Editing an antibody against a tetratricopeptide repeat protein

An aspartate on a helix, with a tyrosine beside it and a lysine one turn along, marks the site studied here. The target is a tetratricopeptide repeat protein from Calditrichota, possibly just one domain of it, and the binder is an antibody Fv. All structures and binding effects are computed by a model, not measured.

Target: MSEMLGNRYFLARQFDKALQYFETALEQAPDNYRIKKRLIICYVYVGQIERALSFFYDIVKVDPFIIINTDPYYDDCPCLDMIPDWESRLNGEASKKEIYETLGMLYLFCERKKSIEYFRKALNETSYKATINSILKRLNALNTMKSHL

Starting antibody: VH: EVQLQESGPSLVKPSQTLSLTCSVTGDSISSLYWSWIRKFPGNKLEYMGYISNDDFPEYHPSLKSRISITRDTSKNQYYLQLNSVTTEDTATYYCARISSYYWGQGTSVTVSS VL: DIVLTQSPATLSVTPGDSVSLSCRASQSFLFLLHWYQQKSHESPRLLIKYASLRFSGIPSRFSGSGSGTDFTLSINSVETEDFGMYFCQQGYQDLETFGGGTKLEIK

Backbone model:
Amino acid sequence: MSEMLGNRYFLARQFDKALQYFETALEQAPDNYRIKKRLIICYVYVGQIERALSFFYDIVKVDPFIIINTDPYYDDCPCLDMIPDWESRLNGEASKKEIYETLGMLYLFCERKKSIEYFRKALNETSYKATINSILKRLNALNTMKSHL
Amino acid sequence: EVQLQESGPSLVKPSQTLSLTCSVTGDSISSLYWSWIRKFPGNKLEYMGYISNDDFPEYHPSLKSRISITRDTSKNQYYLQLNSVTTEDTATYYCARISSYYWGQGTSVTVSS
Amino acid sequence: DIVLTQSPATLSVTPGDSVSLSCRASQSFLFLLHWYQQKSHESPRLLIKYASLRFSGIPSRFSGSGSGTDFTLSINSVETEDFGMYFCQQGYQDLETFGGGTKLEIK
Repeated sequence: MSEMLGNRYFLARQFDKALQYFETALEQAPDNYRIKKRLIICYVYVGQIERALSFFYDIVKVDPFIIINTDPYYDDCPCLDMIPDWESRLNGEASKKEIYETLGMLYLFCERKKSIEYFRKALNETSYKATINSILKRLNALNTMKSHL
Repeated sequence: EVQLQESGPSLVKPSQTLSLTCSVTGDSISSLYWSWIRKFPGNKLEYMGYISNDDFPEYHPSLKSRISITRDTSKNQYYLQLNSVTTEDTATYYCARISSYYWGQGTSVTVSS
Repeated sequence: DIVLTQSPATLSVTPGDSVSLSCRASQSFLFLLHWYQQKSHESPRLLIKYASLRFSGIPSRFSGSGSGTDFTLSINSVETEDFGMYFCQQGYQDLETFGGGTKLEIK
């Protein structure tokens, strides 16, 4: 019920409402990675970047391929729409650390090399160096095939 | 459903090596993080260390000189070795997969002469 | 490197009381804080993850709050089955260490 309503609002791009239903659904299914992945997107949209980064890191500690294997079109991921908006903010007045962290997260759904590039830039700005270094360690170590799981 | 089960001796003499086995069913240990945690008689928990999918463990700094965590993916088991034990190593030992919140039932180990 | 300091060390209460348990970190680590309950002779039981998200089957009288360095576990109207040890655990580093614990006991 809660996951279905969350998915409905997610497809409608009402991420603030989707967020509420997904959090409720996760209480009942705490290992549901479909919900966790979509929660990252919802948190980014509503500007809760620290929560997004917390969920992102927890997934990457488990298995980065959970995010990497996302098909942006089949899985209806809005990352392709959100990335240009966040990239345009680099020309503005916003804090670069939050922008780099966010682009690092969003790009892992679409393009691993860009994700790594932005997380490296985030290291120079972030308050969360240990987390970002751990993410980078795991992403750089992906020389073996785990996507078949 | 994932299940973890500890096995090994309940009594070990000082200066010996404590060796424990965690047998895992319901999932493969070839990926994710697999941990050893212990609870002392005073109810303190210590995260001893883990082994990950890259087979490189990380250990609590106080244990680093005498601990080893290894795995055997063909048996779906992972292991704790704690060298040169003293009475201060008396504890209940748990294997766990913290990222998915699965814990073994624990095994009580006493170190005494 | 990360030190988790739990306070108080012991909290004596009567069933029906509401309580707050504190976990403080030596450095900021987002919302990567989890709360466990452990009763005698049992394995630790996850209560709260990501500072505020209740785990499956956890009663609504348990709630978590905080971020960064200051985290709180609240129990609204303590029940007799709630007595035992409570631990916070950080997920900020790969070595996910525990706090020293708070013992919740009957007054």

Numbering runs sequentially along each chain, so that aspartate is target D58. Each trial edits the incumbent, the best design so far, and its edits carry forward only if the variant takes over that role.

Trial 1 makes heavy L32E + light Y50W + light E96D. Heavy L32 rests against target V62, light Y50 lies on target F55 and D58 and hydrogen-bonds to the latter, and light E96 forms a salt bridge with target K61. From what the model says, the combination likely diminishes binding greatly. No reliable pose emerges. Charge beside a valine, a missing hydroxyl or a shorter acid could each be responsible.

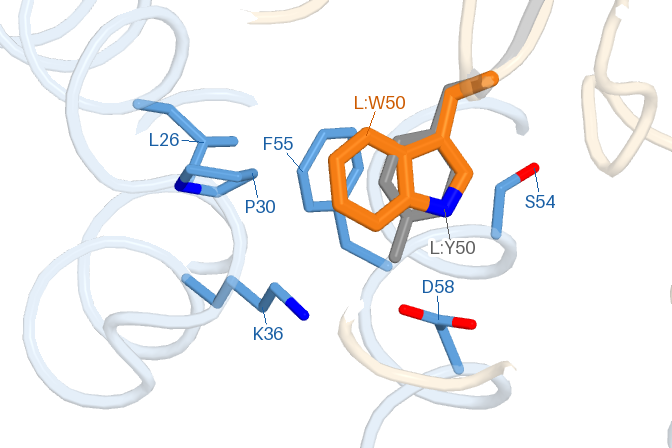
Light Y50W near target K36, F55 and D58, with the old side chain gray, the new one orange and target residues blue. In every panel, a dashed line is a polar contact in that particular model; a bond that most other predictions lack is treated as absent in the text.

Trial 2 makes light Y92R in CDR-L3. The tyrosine leans on target A130 and T131, and its backbone hydrogen-bonds to target Y57. For this edit, the model expects binding to fall sharply. It cannot place the variant with confidence, and a flexible, charged arginine is plausibly a poor substitute for a ring on these small, uncharged residues.

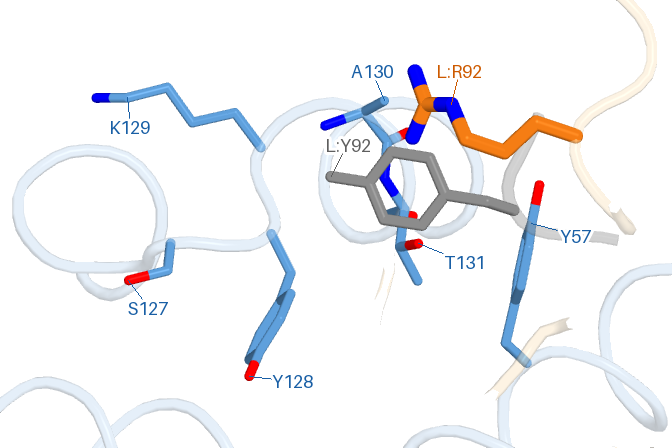
Light Y92R near target Y57, A130 and T131, with the variant laid onto the earlier design's pose.

Trial 3 makes light F31T in CDR-L1. The phenylalanine lies against target E50 and R51, with a backbone hydrogen bond to target S54. After the edit, the binder is predicted to hold the target far more loosely than the incumbent does. The pose becomes uncertain. Threonine is probably too short to cover those long side chains as the ring does.

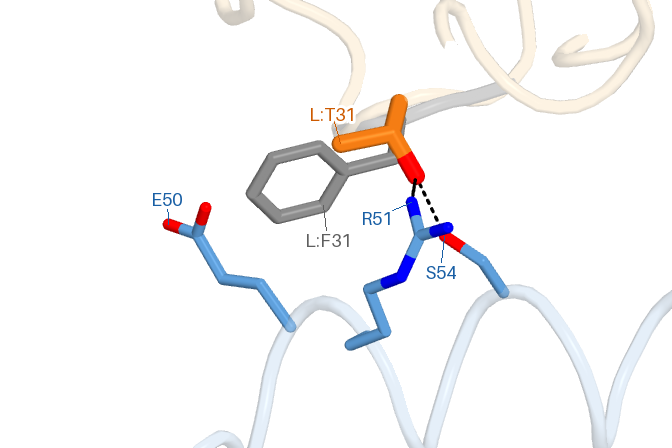
Light F31T beside target E50, R51 and S54.

Trial 4 makes light L53S in CDR-L2, where the leucine only grazes target E23. The computed result is a large loss in affinity, with no dependable pose. So faint a contact does not explain this, although the leucine may support its own loop.

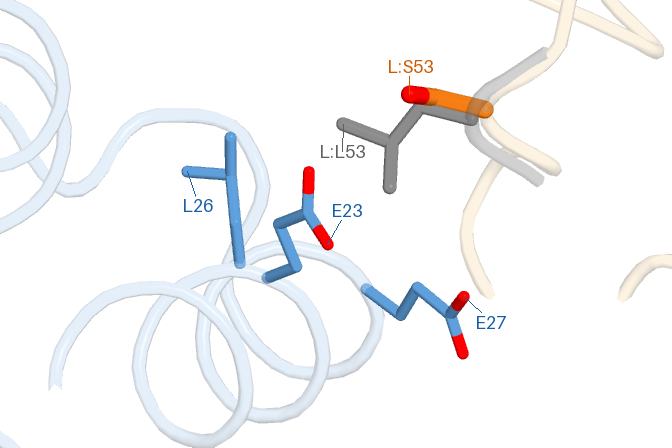
Light L53S near target E23, L26 and E27.

Trial 5 makes heavy I98H + light S52T + light R54S. Heavy I98, in CDR-H3, has no consistent contact with the target, while light S52 and R54 just brush target R51 and E27, respectively. The model says the combination likely enhances binding greatly, and it becomes the incumbent.

Heavy H98 hydrogen-bonds to target D58 and rests on target V62, light T52 hydrogen-bonds to target R51, and light S54 stays marginal. Elsewhere, heavy E58 gains a salt bridge with target K137, and light Y50 and S56 settle against target K36 and Q28, respectively. The new hydrogen bonds are plausible contributors, but no single edit can be credited.

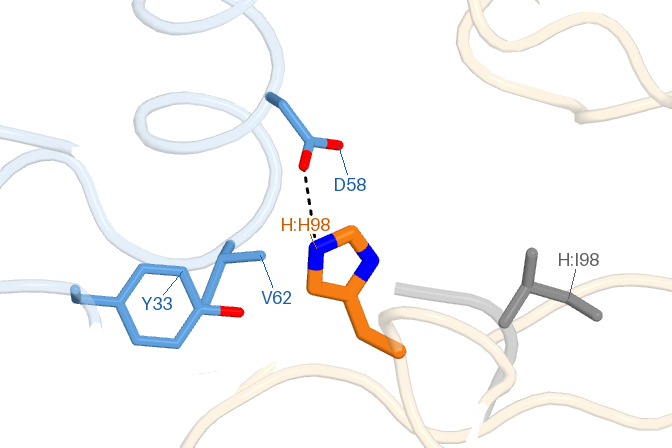
Heavy I98H with target Y33, D58 and V62.

Trial 6 makes heavy L32N in CDR-H1, where the leucine now touches target Y33 and V62. The model expects binding to hold, so the incumbent stays. Asparagine keeps the V62 contact and adds a backbone-to-backbone hydrogen bond there, while heavy H98 reaches target K61. These gains may simply offset the lost contact with target Y33.

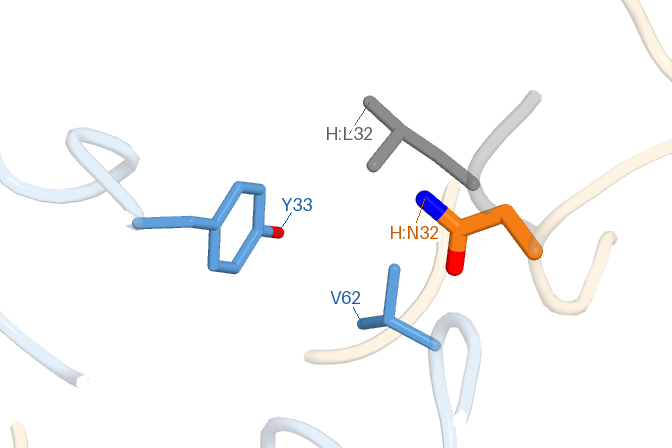
Heavy L32N beside target Y33 and V62.

Trial 7 makes heavy Y33Q, replacing a ring that sits against target K61 and V62. The variant is predicted to grip about as tightly as the incumbent and is not kept. Glutamine hydrogen-bonds to the backbone of target K61, apparently a fair trade for the ring's packing.

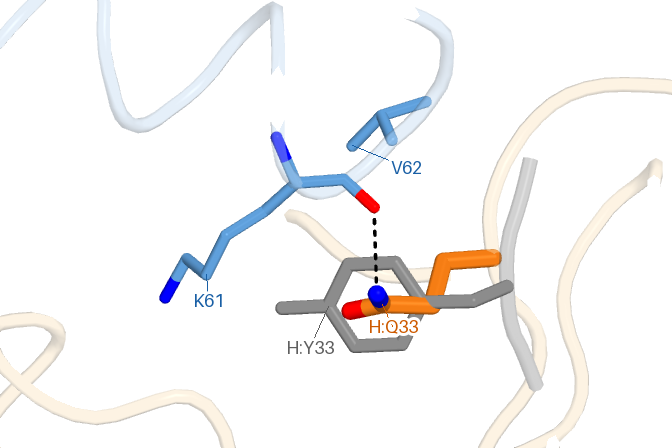
Heavy Y33Q beside target K61 and V62.

Trial 8 makes light S28R + light S56I + light G91H. Light S28 skims target Y128, and light G91 skims target Y57 and K61. Light S56 touches target Q28 and shares a backbone hydrogen bond with target E27. Against the target, this variant shows a large drop in predicted affinity.

Light R28 gains a salt bridge with target E50, I56 preserves the serine's contacts, and H91 hardly engages. Light Q93, however, loses its backbone hydrogen bond to target K61. Replacing glycine may distort CDR-L3, though the edits cannot be separated. The added salt bridge does not rescue the combination.

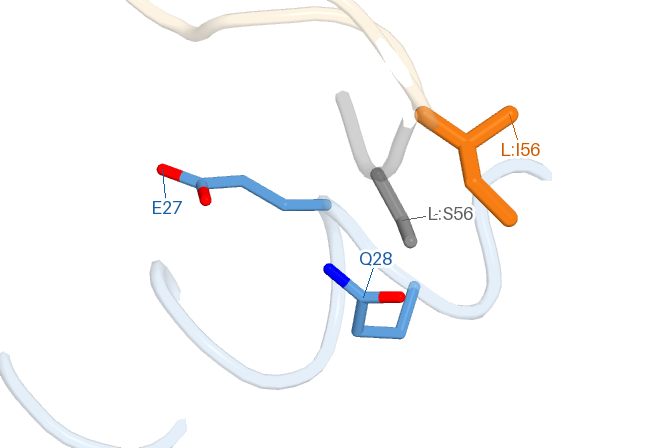
Light S56I next to target E27 and Q28.

Trial 9 makes light L32V, shortening a side chain that nestles against target S54 and Y57. By the model's account, this likely weakens binding severely. No trustworthy pose is found. Valine is still hydrophobic but branches closer to the backbone, so leucine's reach and shape seem to matter.

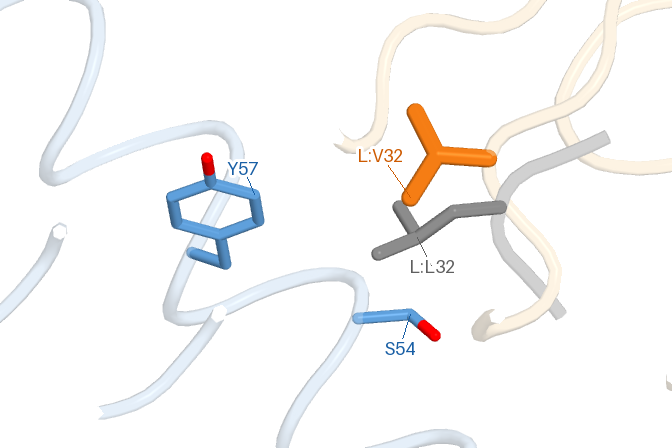
Light L32V beside target S54 and Y57.

Trial 10 returns to light F31T, now in the incumbent from trial 5. The ring still covers target E50 and R51, and its backbone still bonds to target S54. The model expects binding to fall steeply. This time a pose is available: threonine keeps the backbone bond and adds a side-chain hydrogen bond to target S54, but leaves E50 and R51. The extra bond appears to be poor compensation for the ring.

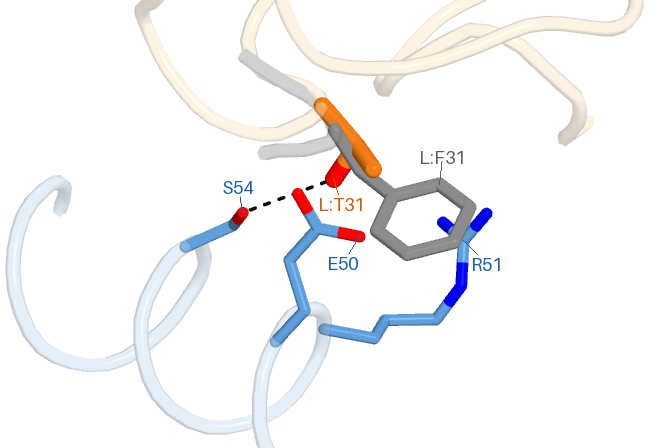
Light F31T with target E50, R51 and S54.

Trial 11 makes light Y50R + light S54N + light Y92W. Light Y50 lies against target K36, F55 and D58, hydrogen-bonding to K36 and D58. Light S54 grazes target E27. Light Y92 touches target Y128 and A130, with backbone hydrogen bonds to target Y57 and T131. The predicted hold is much looser than the incumbent's, and the model settles on no clear pose. Changing both well-connected tyrosines is a likely cause, though their separate costs are unknown.

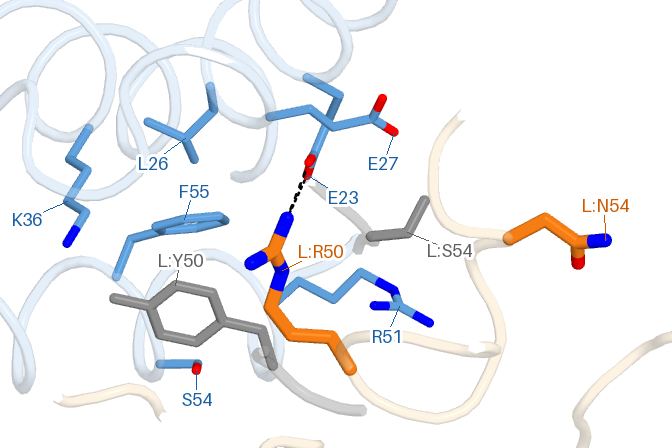
Light Y50R + light S54N near target E27, K36 and F55.

Trial 12 makes light F55M in CDR-L2, where the ring rests on target P30. The calculation gives a gain in affinity, and this variant becomes the incumbent. Methionine keeps P30 and also reaches target E27, perhaps because a flexible chain follows this surface better.

Contacts shift elsewhere too. Heavy R97 meets target D31, and light L30 and L32 meet target S54 and D58, respectively. Heavy L32 leaves target V62, heavy Y33 leaves target K61, and heavy E58 loses its salt bridge.

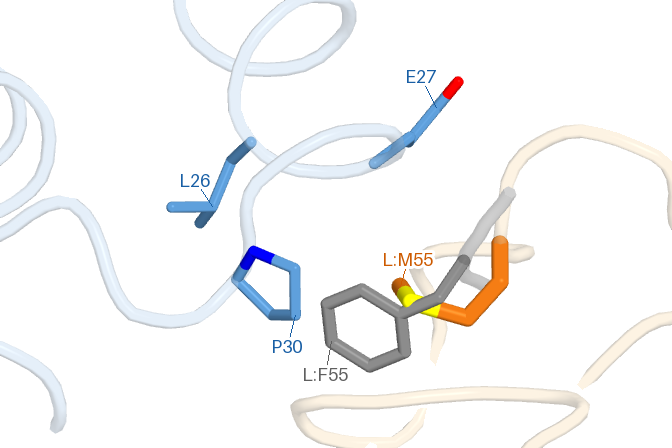
Light F55M with target L26, E27 and P30.

Trial 13 makes light L30N + light S54D + light Y92R. Light L30 sits on target L53, S54 and Y128, and light S54 is barely in reach of target E27. Light Y92 contacts target Y57 and T131, hydrogen-bonding to the threonine's side chain and backbone. According to the model, these edits likely diminish binding greatly.

The antibody adopts a different pose, with light N30 on target Y33 and I66, light R92 salt-bridged to target D63, and light D54 without a lasting partner. The new contacts probably reflect loss of the original fit, consistent with light Y92R alone in trial 2.

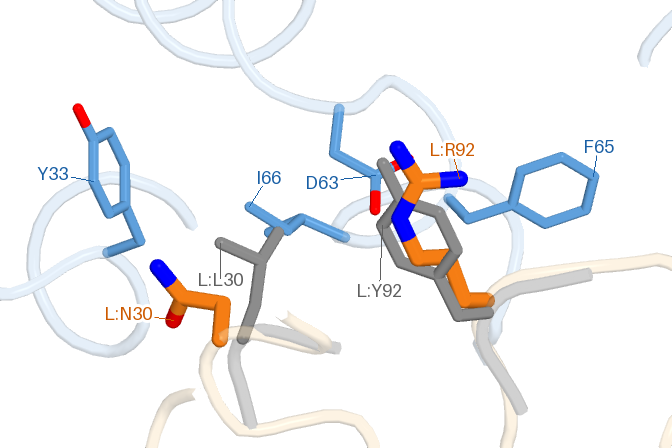
Light Y92R + light L30N near target Y33, D63 and I66, with the old binder laid onto the new pose.

Trial 14 makes light L53W, enlarging a residue that now rests on target E23. The model expects binding to drop a long way. Tryptophan spreads over target E23, L26, E27, L39 and F55, yet the contacts that heavy R97, light L30 and light L32 gained in trial 12 vanish, and those lost then return. The bulky ring may nudge the antibody out of its preferred seat. Since serine also fares badly here, a medium-sized hydrophobic residue seems to fit best.

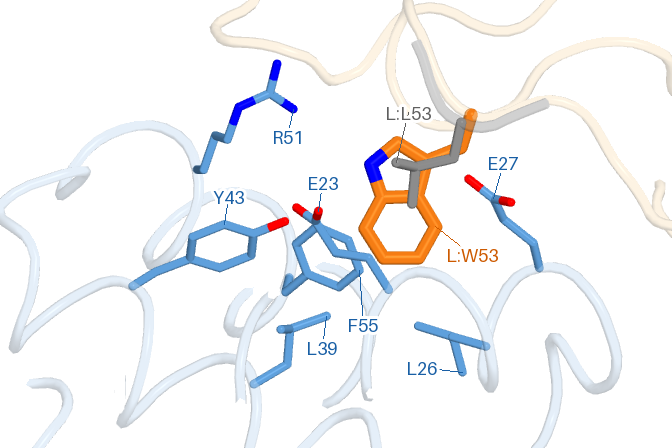
Light L53W among target E23, L26, E27, L39 and F55.

Trial 15 makes light F31Y + light L32I + light S54G. Light F31 covers target E50 and R51 and bonds through its backbone to target S54. Light L32 touches target S54, Y57 and D58, and light S54 brushes target E27. The variant is predicted to hold on far more loosely than the incumbent.

Light Y31 and G54 keep the old contacts, but I32 no longer reaches target D58. Light Y50 also loses target L26, and light M55 loses target E27. Isoleucine branches early, as valine does in trial 9, which makes it a suspect without proving it the cause.

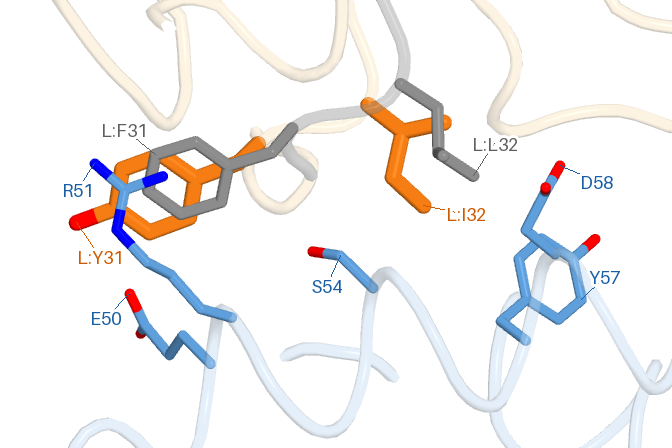
Light F31Y + light L32I along target E50, R51, S54, Y57 and D58.

Trial 16 makes light L30I, where the leucine lies on target L53, S54 and Y128. Modelled affinity is essentially unchanged, and the incumbent remains. Isoleucine keeps target S54 and Y128 and exchanges L53 for E50, so this position seems to accept either hydrophobic shape.

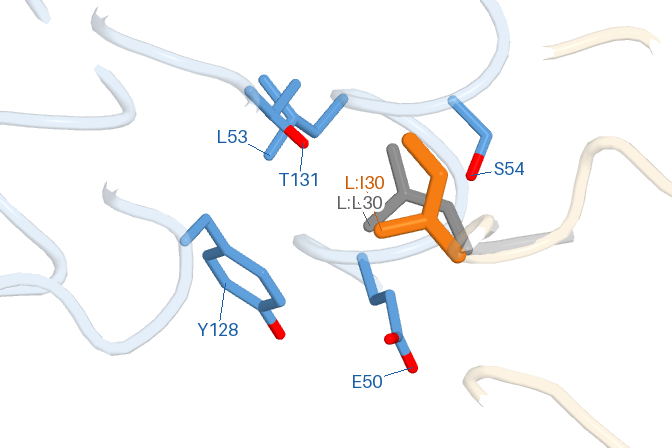
Light L30I near target E50, L53, S54 and Y128.

Trial 17 makes light S54R, restoring the starting residue where serine only skims target E27. The model indicates that this likely has no real effect on binding, and serine stays. Arginine is just as peripheral. This suggests that the gain in trial 5 comes from heavy I98H, light S52T or both.

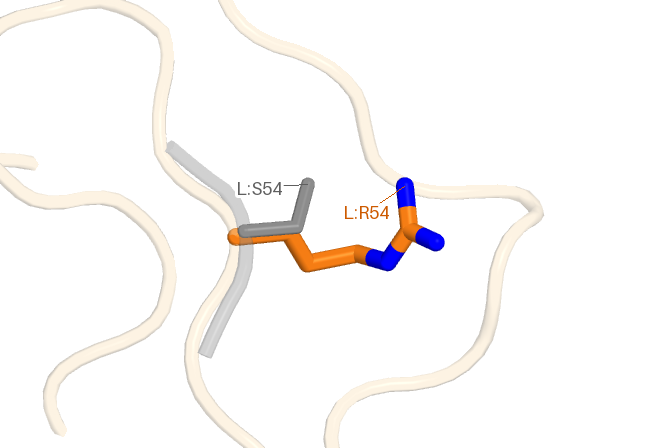
Light S54R, with no target residue close enough to be drawn.

The best design overall is that of trial 12, carrying heavy I98H + light S52T + light R54S + light F55M. It has a confidently modelled interface and is predicted to bind far better than the start.

Final antibody: VH: EVQLQESGPSLVKPSQTLSLTCSVTGDSISSLYWSWIRKFPGNKLEYMGYISNDDFPEYHPSLKSRISITRDTSKNQYYLQLNSVTTEDTATYYCARHSSYYWGQGTSVTVSS VL: DIVLTQSPATLSVTPGDSVSLSCRASQSFLFLLHWYQQKSHESPRLLIKYATLSMSGIPSRFSGSGSGTDFTLSINSVETEDFGMYFCQQGYQDLETFGGGTKLEIK

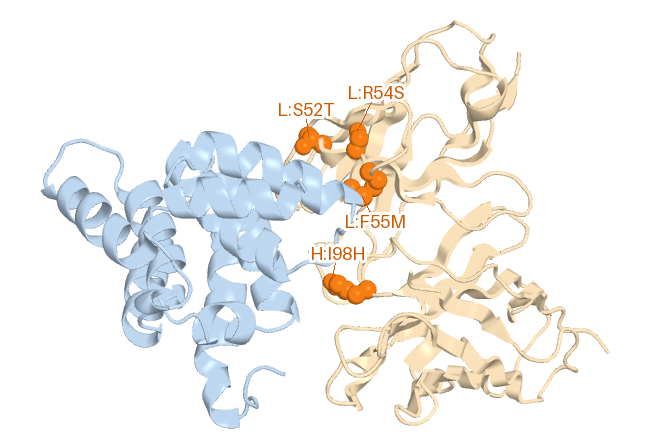
The whole final complex, with the target pale blue, the binder pale orange and side chains that differ from the start as orange spheres.

Against this target, the predictions favor an interface carried mainly by the light chain. They favor a ring at light 31 over target E50 and R51, leucine at light 32 against target S54, Y57 and D58, and tyrosine at light 92 against target Y57 and T131. In CDR-L2 they favor leucine at light 53 and a flexible methionine at light 55 on target E27 and P30. Light Y50, bonded to target K36 and D58, also looks worth keeping, though it is only ever edited in combination.

Polar contacts complete the modelled site, with light D94 and E96 pairing with target R138 and K61, and heavy R97 with target D31. Light T52, bonded to target R51, and heavy H98 are favored as a pair, although the histidine is not among the final model's steady contacts. Heavy 32 and 33 and light 30 and 54 tolerate the single substitutions tried.

The predictions argue against shrinking light 31 or 32, placing arginine at light 92, and making light 53 either small and polar or very bulky. They favor preserving the fit of these side chains over adding a hydrogen bond, a salt bridge or more contact surface at its expense.